# A nanobody against a phage head-tail adaptor: a study in recognition

The target is a phage head-tail adaptor protein from bacteria.

Target sequence: MQHAFERAVSCLFARLGVHGTYRLADGREIATRFISKQADVVEAFGESRLALATHRFDVLASTVPTPRDGERFTVNGQTYQVVGEPLADRDRLIWTLTGAPV

Starting nanobody sequence: QVQLQESGGGLVQAGGSLRLSCAASERLSDDYSVGWFRQAPGREREFLAQILLRYNLPYYAESVKDRTTISRDNAKNTVYLEMNNLNADDTGIYFCAAANRTGKLTEEKVDYWGQGTQVTVSS

Computed backbone of the complex, before any changes:
């Protein structure tokens, strides 16, 4: 039961994910798939700040088990730097990364 | 905090279909899974289906997957369960469930339950 669900999630990434690479702090690169989701960055203009696009990417924890702030990844020819601590879901299946273009 | 309200239950003829709705009192973030369980009289509550909102990814219990569809209307904060070819064994209370997690829902992992809606299948 649980394994079948985990396979469904893995198949989703295989079908819908975009090929990329994740570079670990030790320099190793992991080929994996990312699912991008543009966050709704609709902020009220009240402190003289501009609304900025936020680039969020999901990656399987089975392929990138310990992503960290400051690490880099490349998707569709664009390199991003992880900003802030990556977020794991409560079931530790998926990491959500916030990326800033570099 | 989150309240779930089921609707669409009632009396249904054998061979017919049901369409249940689960409305959430507020918009659920993409981090949620929403699903359906049911409980026949004298039996344990059983998982039927869930949808992981982040990817719009449905997952079904094997026993019902051939005749069941889960879907959502993001604009209305509503998740639907459709089930066809009903029989007497489908009689029971149907519960909407939500959890702030991406894994398979189990009764122990649910954060919010609806009050349930009765479905009765007559032959």

Every structure and every outcome described here is computed by a model, not measured in an assay; residues are numbered sequentially along each chain shown.

1. The first variant combines Y55G in CDR2 with K104I in CDR3. In the starting design, the baseline here, binder Y55 packs against the target's L12, F13, I35 and I94 and hydrogen-bonds to its D58, while K104 rests on target M1 and F5. Relative to the baseline, the pair seems to disfavor complex formation strongly. The model finds no reliable pose, so no new contacts can be read. Glycine has no side chain to fill the space of the tyrosine ring, a likely contributor, though K104I may share the blame. The baseline stays.

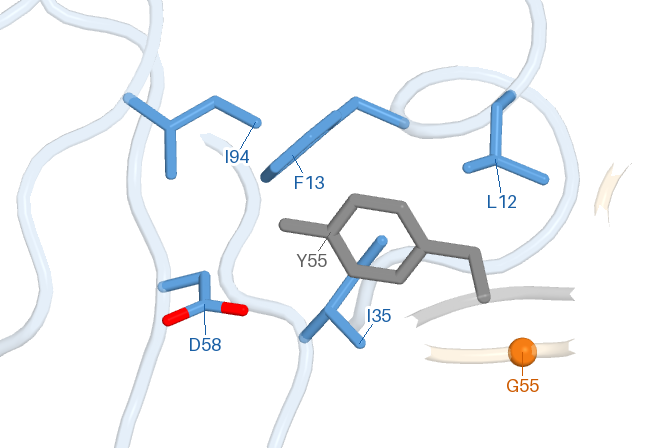
Close-up of Y55G laid onto the earlier design's pose, with the old side chain gray, the new one orange and target residues L12, F13, I35, D58 and I94 blue. Throughout, dashed lines are the polar contacts of just the one model drawn; the text goes by what most predictions agree on, which may be fewer bonds.

2. T102V is a single mutation in CDR3. Binder T102 hydrogen-bonds to the target's D89 and packs on D89 and I94. The T102V variant is predicted to be a stronger binder than the baseline. V102 gives up the hydrogen bond and packs on target D89 and L93; nearby, binder L57 gains contact with L12, while K104 loses M1. The likely reason is that a nonpolar side chain suits the neighboring leucine better than a polar one. T102V is carried forward.

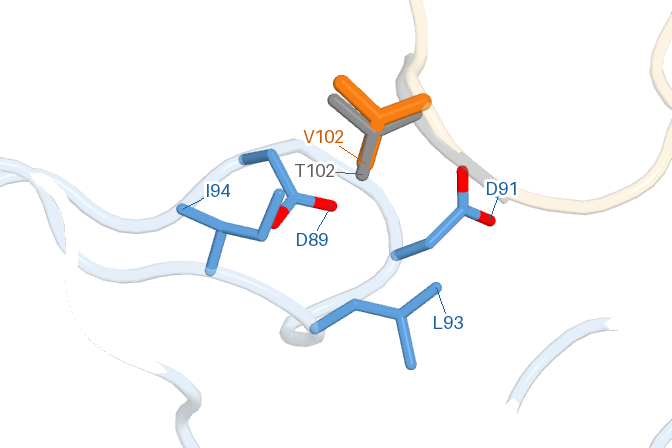
Close-up of T102V with target residues D89, D91, L93 and I94.

3. This variant joins Y55E to G103L. Binder Y55 still packs on target L12, I35 and I94 and bonds to D58; G103, in CDR3, makes a backbone hydrogen bond to target D91. The predicted binding call for the pair is a large loss. Again no dependable pose emerges. Glutamate would place a negative charge among nonpolar residues and near the acidic D58, which plausibly hurts, but the effect of G103L cannot be separated from it. The baseline is unchanged.

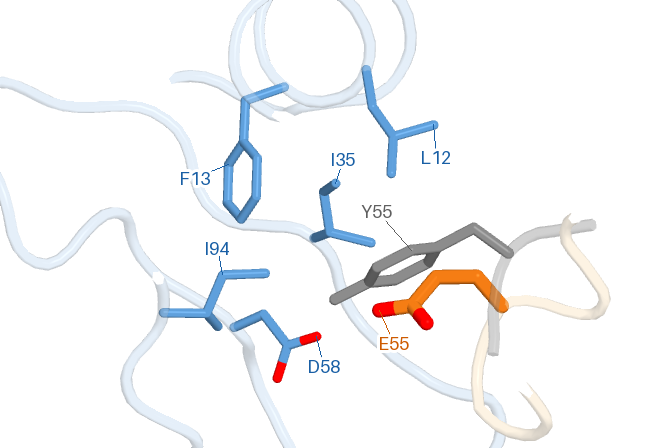
Close-up of Y55E with target residues L12, F13, I35, D58 and I94.

4. G103A tests the same glycine alone, with its backbone hydrogen bond to target D91 at stake. The variant is thought to leave this binder less able to bind the target. A103 keeps the bond and adds packing on target F5 and D91. Elsewhere, binder L57 loses V9 and R101 no longer packs on R90, although R101 and K104 gain backbone hydrogen bonds. The contacts do not clearly explain the result; even a methyl group may be unwelcome here. G103 is retained.

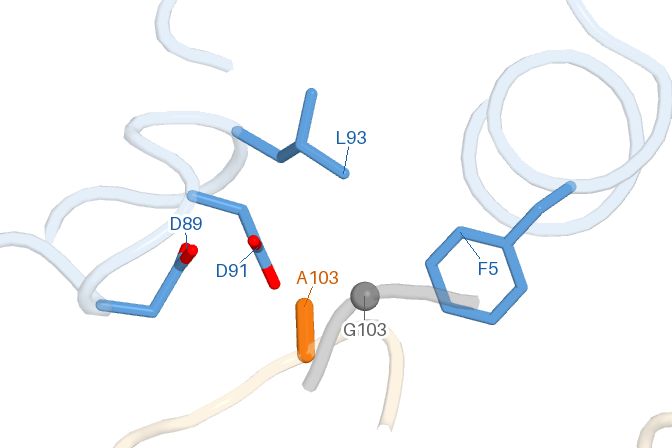
Close-up of G103A with target residues F5, D89, D91 and L93.

5. Here Y59P in CDR2 accompanies V102L in CDR3. Binder Y59 packs on target A4 and F5, and V102 on D89 and L93. Relative to the baseline, the pair seems to favor complex formation with the target. P59 touches F5 and A8; L102 packs on D89 and I94 and gains a backbone hydrogen bond to D91. In exchange, N100 loses its backbone bond to R90 and K109 its salt bridge with D91. Leucine's larger nonpolar side chain may help beside I94, but the two mutations are not isolated. Both are carried forward.

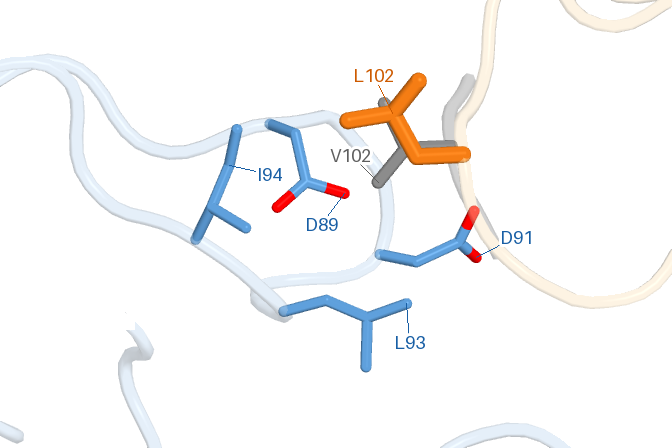
Close-up of V102L with target residues D89, D91, L93 and I94.

6. The next variant pairs L52G in CDR2 with L102R. Binder L52 only grazes target F5, V9 and L12, whereas L102 packs on D89 and I94 and bonds to D91 through its backbone. This variant is predicted to be a far weaker binder than the baseline, and it yields no trustworthy pose. Arginine swaps a nonpolar side chain for a charged one beside I94, a plausible handicap, while L52G removes a side chain altogether. Their shares are unknown, and neither is kept.

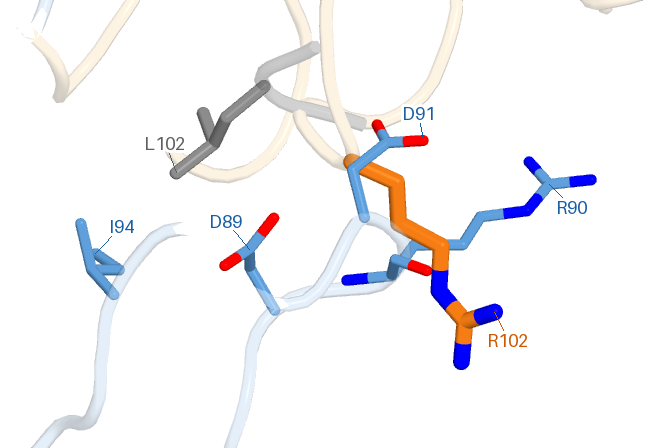
Close-up of L102R laid onto the earlier design's pose, with target residues D89, R90, D91 and I94.

7. L102I is tried with T106N, also in CDR3. L102 has the contacts just described; binder T106 has no lasting contact with the target. The predicted binding call for the pair is a loss. I102 keeps D89 but loses I94 and the backbone bond to D91, while N106 still touches nothing steadily. N100's backbone bond to R90 and K109's salt bridge with D91 return, yet do not rescue the variant. Isoleucine matches leucine in size but not in shape, which may explain the lost packing. The baseline stands.

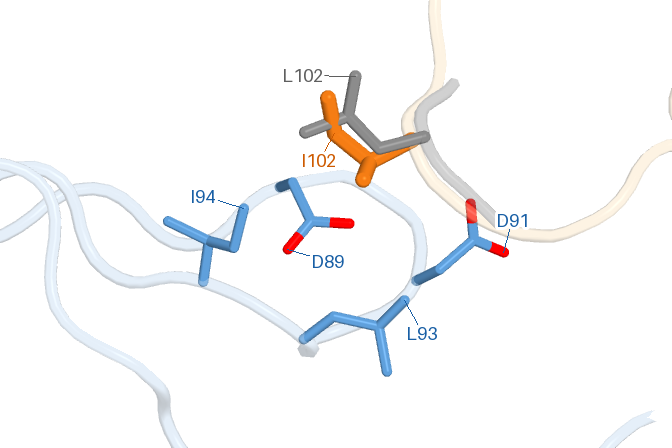
Close-up of L102I with target residues D89, D91, L93 and I94.

8. Y55F and L102G come together. In this baseline, binder Y55 packs on target F13, L16 and I35 and hydrogen-bonds to D58; L102 is as before. The variant is thought to leave this binder far less able to bind the target, with no pose the model can support. Phenylalanine keeps the aromatic ring but lacks the hydroxyl, and glycine strips away the leucine side chain. Either loss could matter, and the combination cannot say which. Both are dropped.

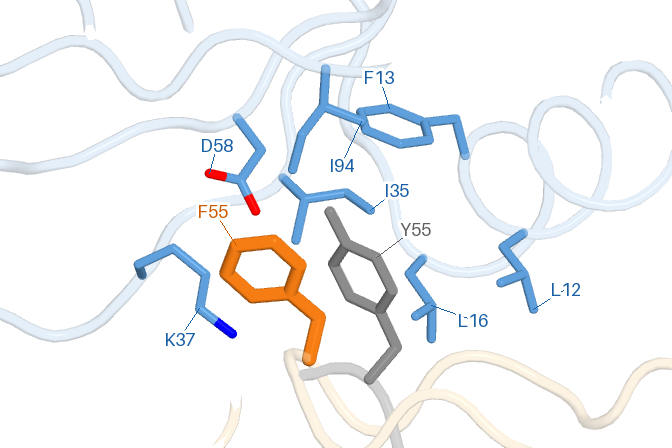
Close-up of Y55F laid onto the earlier design's pose, with target residues L12, F13, L16, I35, K37, D58 and I94.

9. R54S in CDR2 is joined to G103F. Binder R54 forms a salt bridge with target D58, hydrogen-bonds to T96, packs on I94 and makes a backbone hydrogen bond to K37, despite the like charge there; G103 offers its backbone bond to D91. Relative to the baseline, the pair seems to disfavor complex formation strongly. S54 merely grazes K37, F103 packs on F5 and V9, and the whole pose shifts. Serine is short and uncharged, so it cannot replace the salt bridge; the bulky F103 may also contribute. The baseline remains.

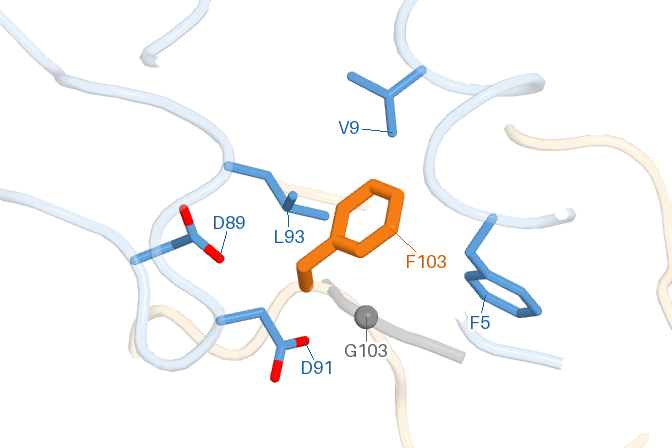
Close-up of G103F with target residues F5, V9, D89, D91 and L93.

10. P58L changes a CDR2 residue that only brushes target L12. The variant is predicted to be a weaker binder than the baseline. L58 makes no lasting contact itself, but its neighbors rearrange: L57 trades L12 and L16 for A8 and V9, Y55 loses L16, and L52 gains F5. These exchanges do not explain the loss; the change from a rigid proline to a flexible residue may play a part. P58 stays.

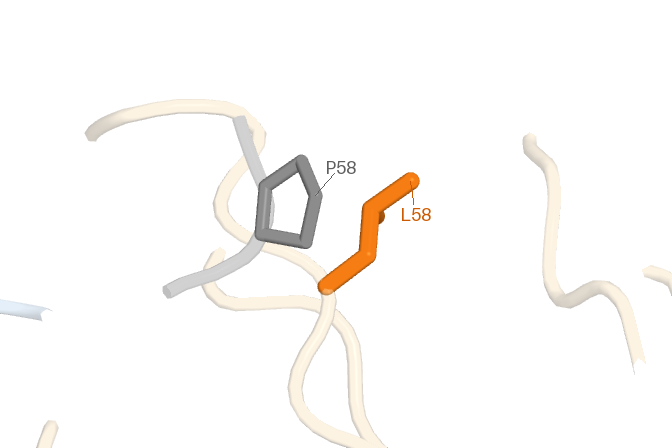
Close-up of P58L, where no target residue is close enough to be drawn.

11. P59Y restores the starting residue at position 59, alongside K104F in CDR3. Binder P59 packs on target F5 and A8, and K104 on F5. The predicted binding call for the pair is a gain. The Y59 side chain hydrogen-bonds to the backbone of M1 and packs on A4 and F5, while F104 packs on M1, Q2 and F5. K109 regains its salt bridge with D91, though L102 loses its backbone bond there. Two aromatic side chains plausibly suit this largely nonpolar patch, but credit cannot be divided. Both are carried forward.

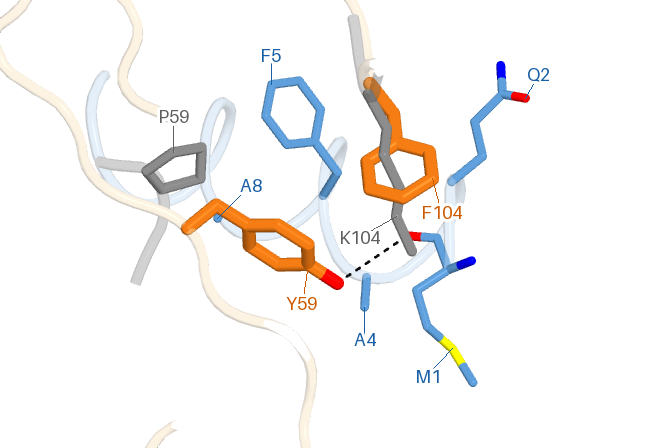
Close-up of P59Y and K104F, the old binder laid onto the new pose, with target residues M1, Q2, A4, F5 and A8.

12. Y55R is combined with L102M. Binder Y55 now packs on target L12, F13, I35 and I94 and hydrogen-bonds to D58; L102 packs on D89 and I94. The variant is thought to leave this binder far less able to bind the target, and no confident arrangement is found. Arginine could in principle pair with D58, but its charge fits poorly among so many nonpolar neighbors. That is a likely reason, with L102M's part unresolved. The baseline holds.

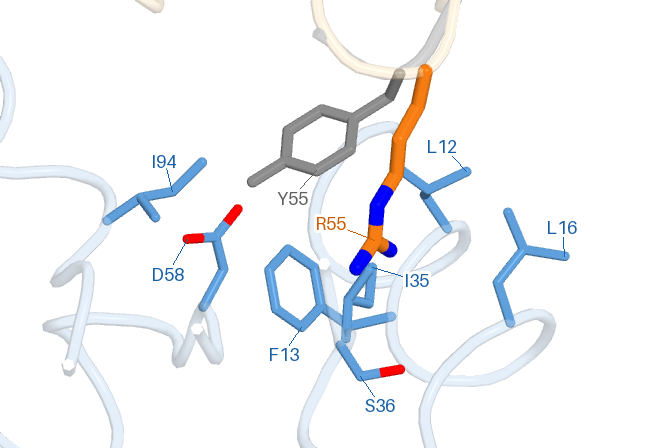
Close-up of Y55R laid onto the earlier design's pose, with target residues L12, F13, L16, I35, S36, D58 and I94.

13. Q50F acts alone in CDR2, where binder Q50 packs on target F5. Relative to the baseline, it seems to disfavor complex formation strongly. F50 still packs on F5, but L52 loses that same residue and Y55 loses F13 and I94; R54 gains I94. The larger aromatic ring may crowd its neighbors, so that one preserved contact costs several others. Q50 is kept.

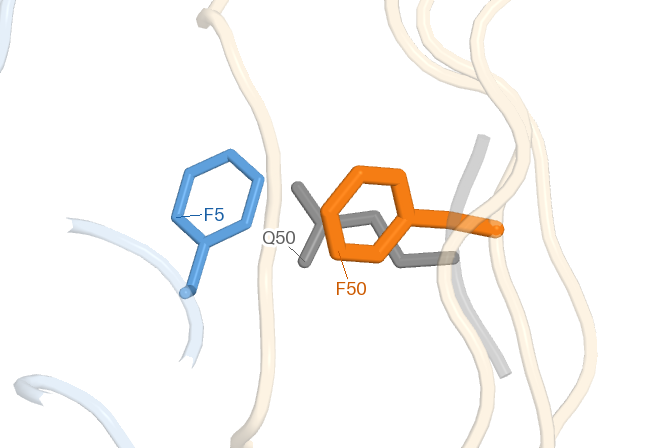
Close-up of Q50F with target residue F5.

14. L52V and L102V each shorten a leucine. Binder L52 packs on target F5, and L102 on D89 and I94. This variant is predicted to be a weaker binder than the baseline. V52 keeps F5, while V102 keeps D89 but loses I94. Valine's smaller side chain offers less nonpolar surface, a reasonable explanation at either position, though the pair does not separate them. Both leucines remain.

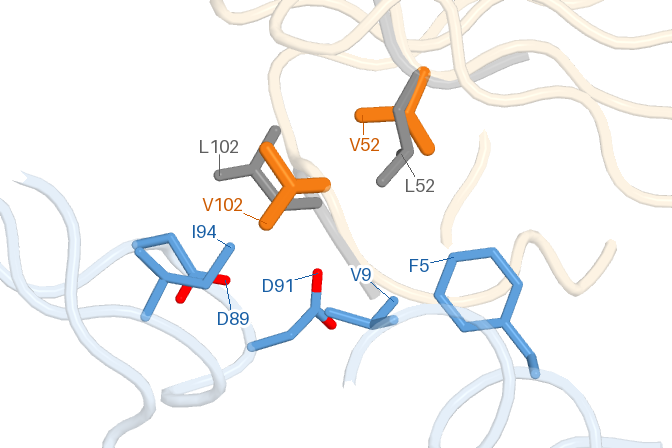
Close-up of L102V and L52V with target residues F5, V9, D89, D91 and I94.

15. R54Q and L57F sit close together in CDR2. Binder R54 forms a salt bridge with target D58 and hydrogen-bonds to T96; L57 packs on V9 and L12. The predicted binding call for the pair is a large loss. Q54 has only a hydrogen bond to D58 and packing on K37, while F57 packs on A8 and L12. In CDR3, R101 loses its salt bridge with D91. Glutamine's lack of charge accounts for the missing D58 salt bridge, but L57F may also do harm. Neither is adopted.

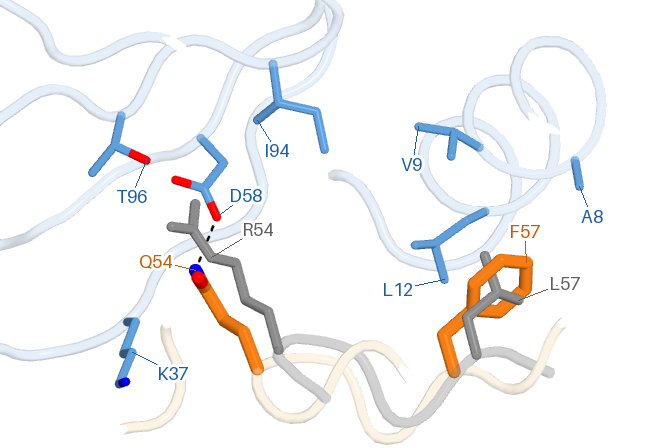
Close-up of R54Q and L57F with target residues A8, V9, L12, K37, D58, I94 and T96.

16. N100D accompanies L102I in CDR3. Binder N100 makes a backbone hydrogen bond to target R90, and L102 packs on D89 and I94. The variant is thought to leave this binder less able to bind the target. D100 keeps the backbone bond and I102 keeps both packing partners; the only listed loss is F104's contact with Q2. The contacts therefore explain little. The baseline stays as it was.

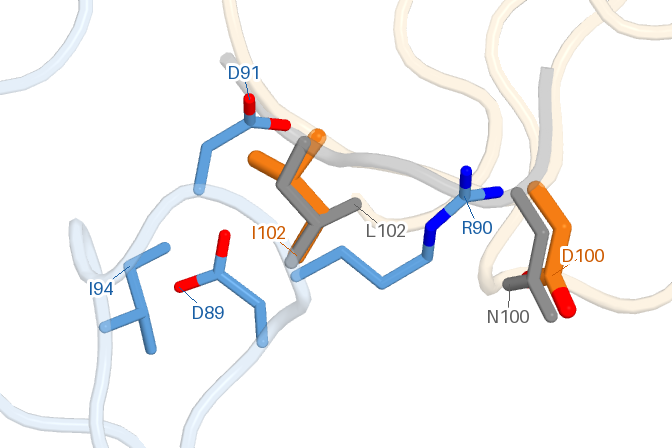
Close-up of L102I and N100D with target residues D89, R90, D91 and I94.

The overall best is the variant from paragraph 11, which differs from the starting design by T102L and K104F, with Y59 back in place. It is predicted to be far better than the start.

Final nanobody sequence: QVQLQESGGGLVQAGGSLRLSCAASERLSDDYSVGWFRQAPGREREFLAQILLRYNLPYYAESVKDRTTISRDNAKNTVYLEMNNLNADDTGIYFCAAANRLGFLTEEKVDYWGQGTQVTVSS

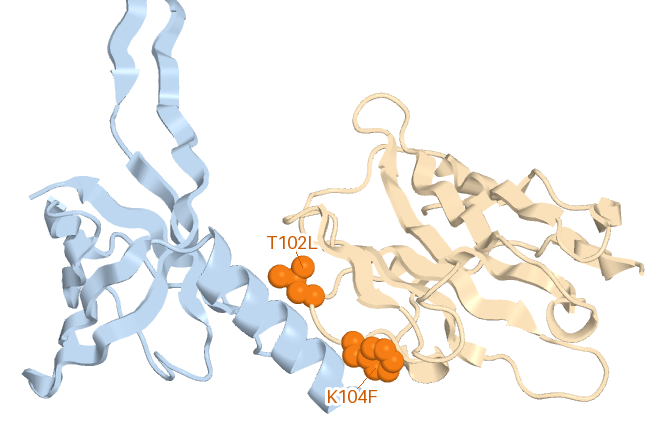
The whole final complex, target pale blue and binder pale orange, with side chains that differ from the start as orange spheres.

What this target wants, according to the predictions, is a nonpolar CDR2 surface with a few well-placed polar groups, and a CDR3 that combines greasy contacts with charge pairing. Tyrosine is favored at position 55, where it meets L12, F13, I35, I94 and D58. Glycine, glutamate, phenylalanine and arginine all fare far worse there, though always beside a second mutation. Arginine is favored at 54 to pair with D58; serine and glutamine lose that salt bridge, again in combinations.

Position 102 favors a nonpolar side chain, with leucine the best found. Valine improves on threonine by itself, but variants replacing leucine with valine or isoleucine fall behind, and those with glycine, arginine or methionine fall far behind, all with companion mutations. Phenylalanine at 104 and tyrosine at 59 work together around M1 and F5, their separate worth unknown. Leucines at 52 and 57 remain the safer choice.

The predictions also advise against bulk at 50, where phenylalanine alone is costly, against even alanine at G103, and against leucine at P58. R101 and K109, which pair with D91, and D111, which pairs with R90, are never mutated; their charges match the target's, and keeping them is a sensible inference rather than a tested lesson.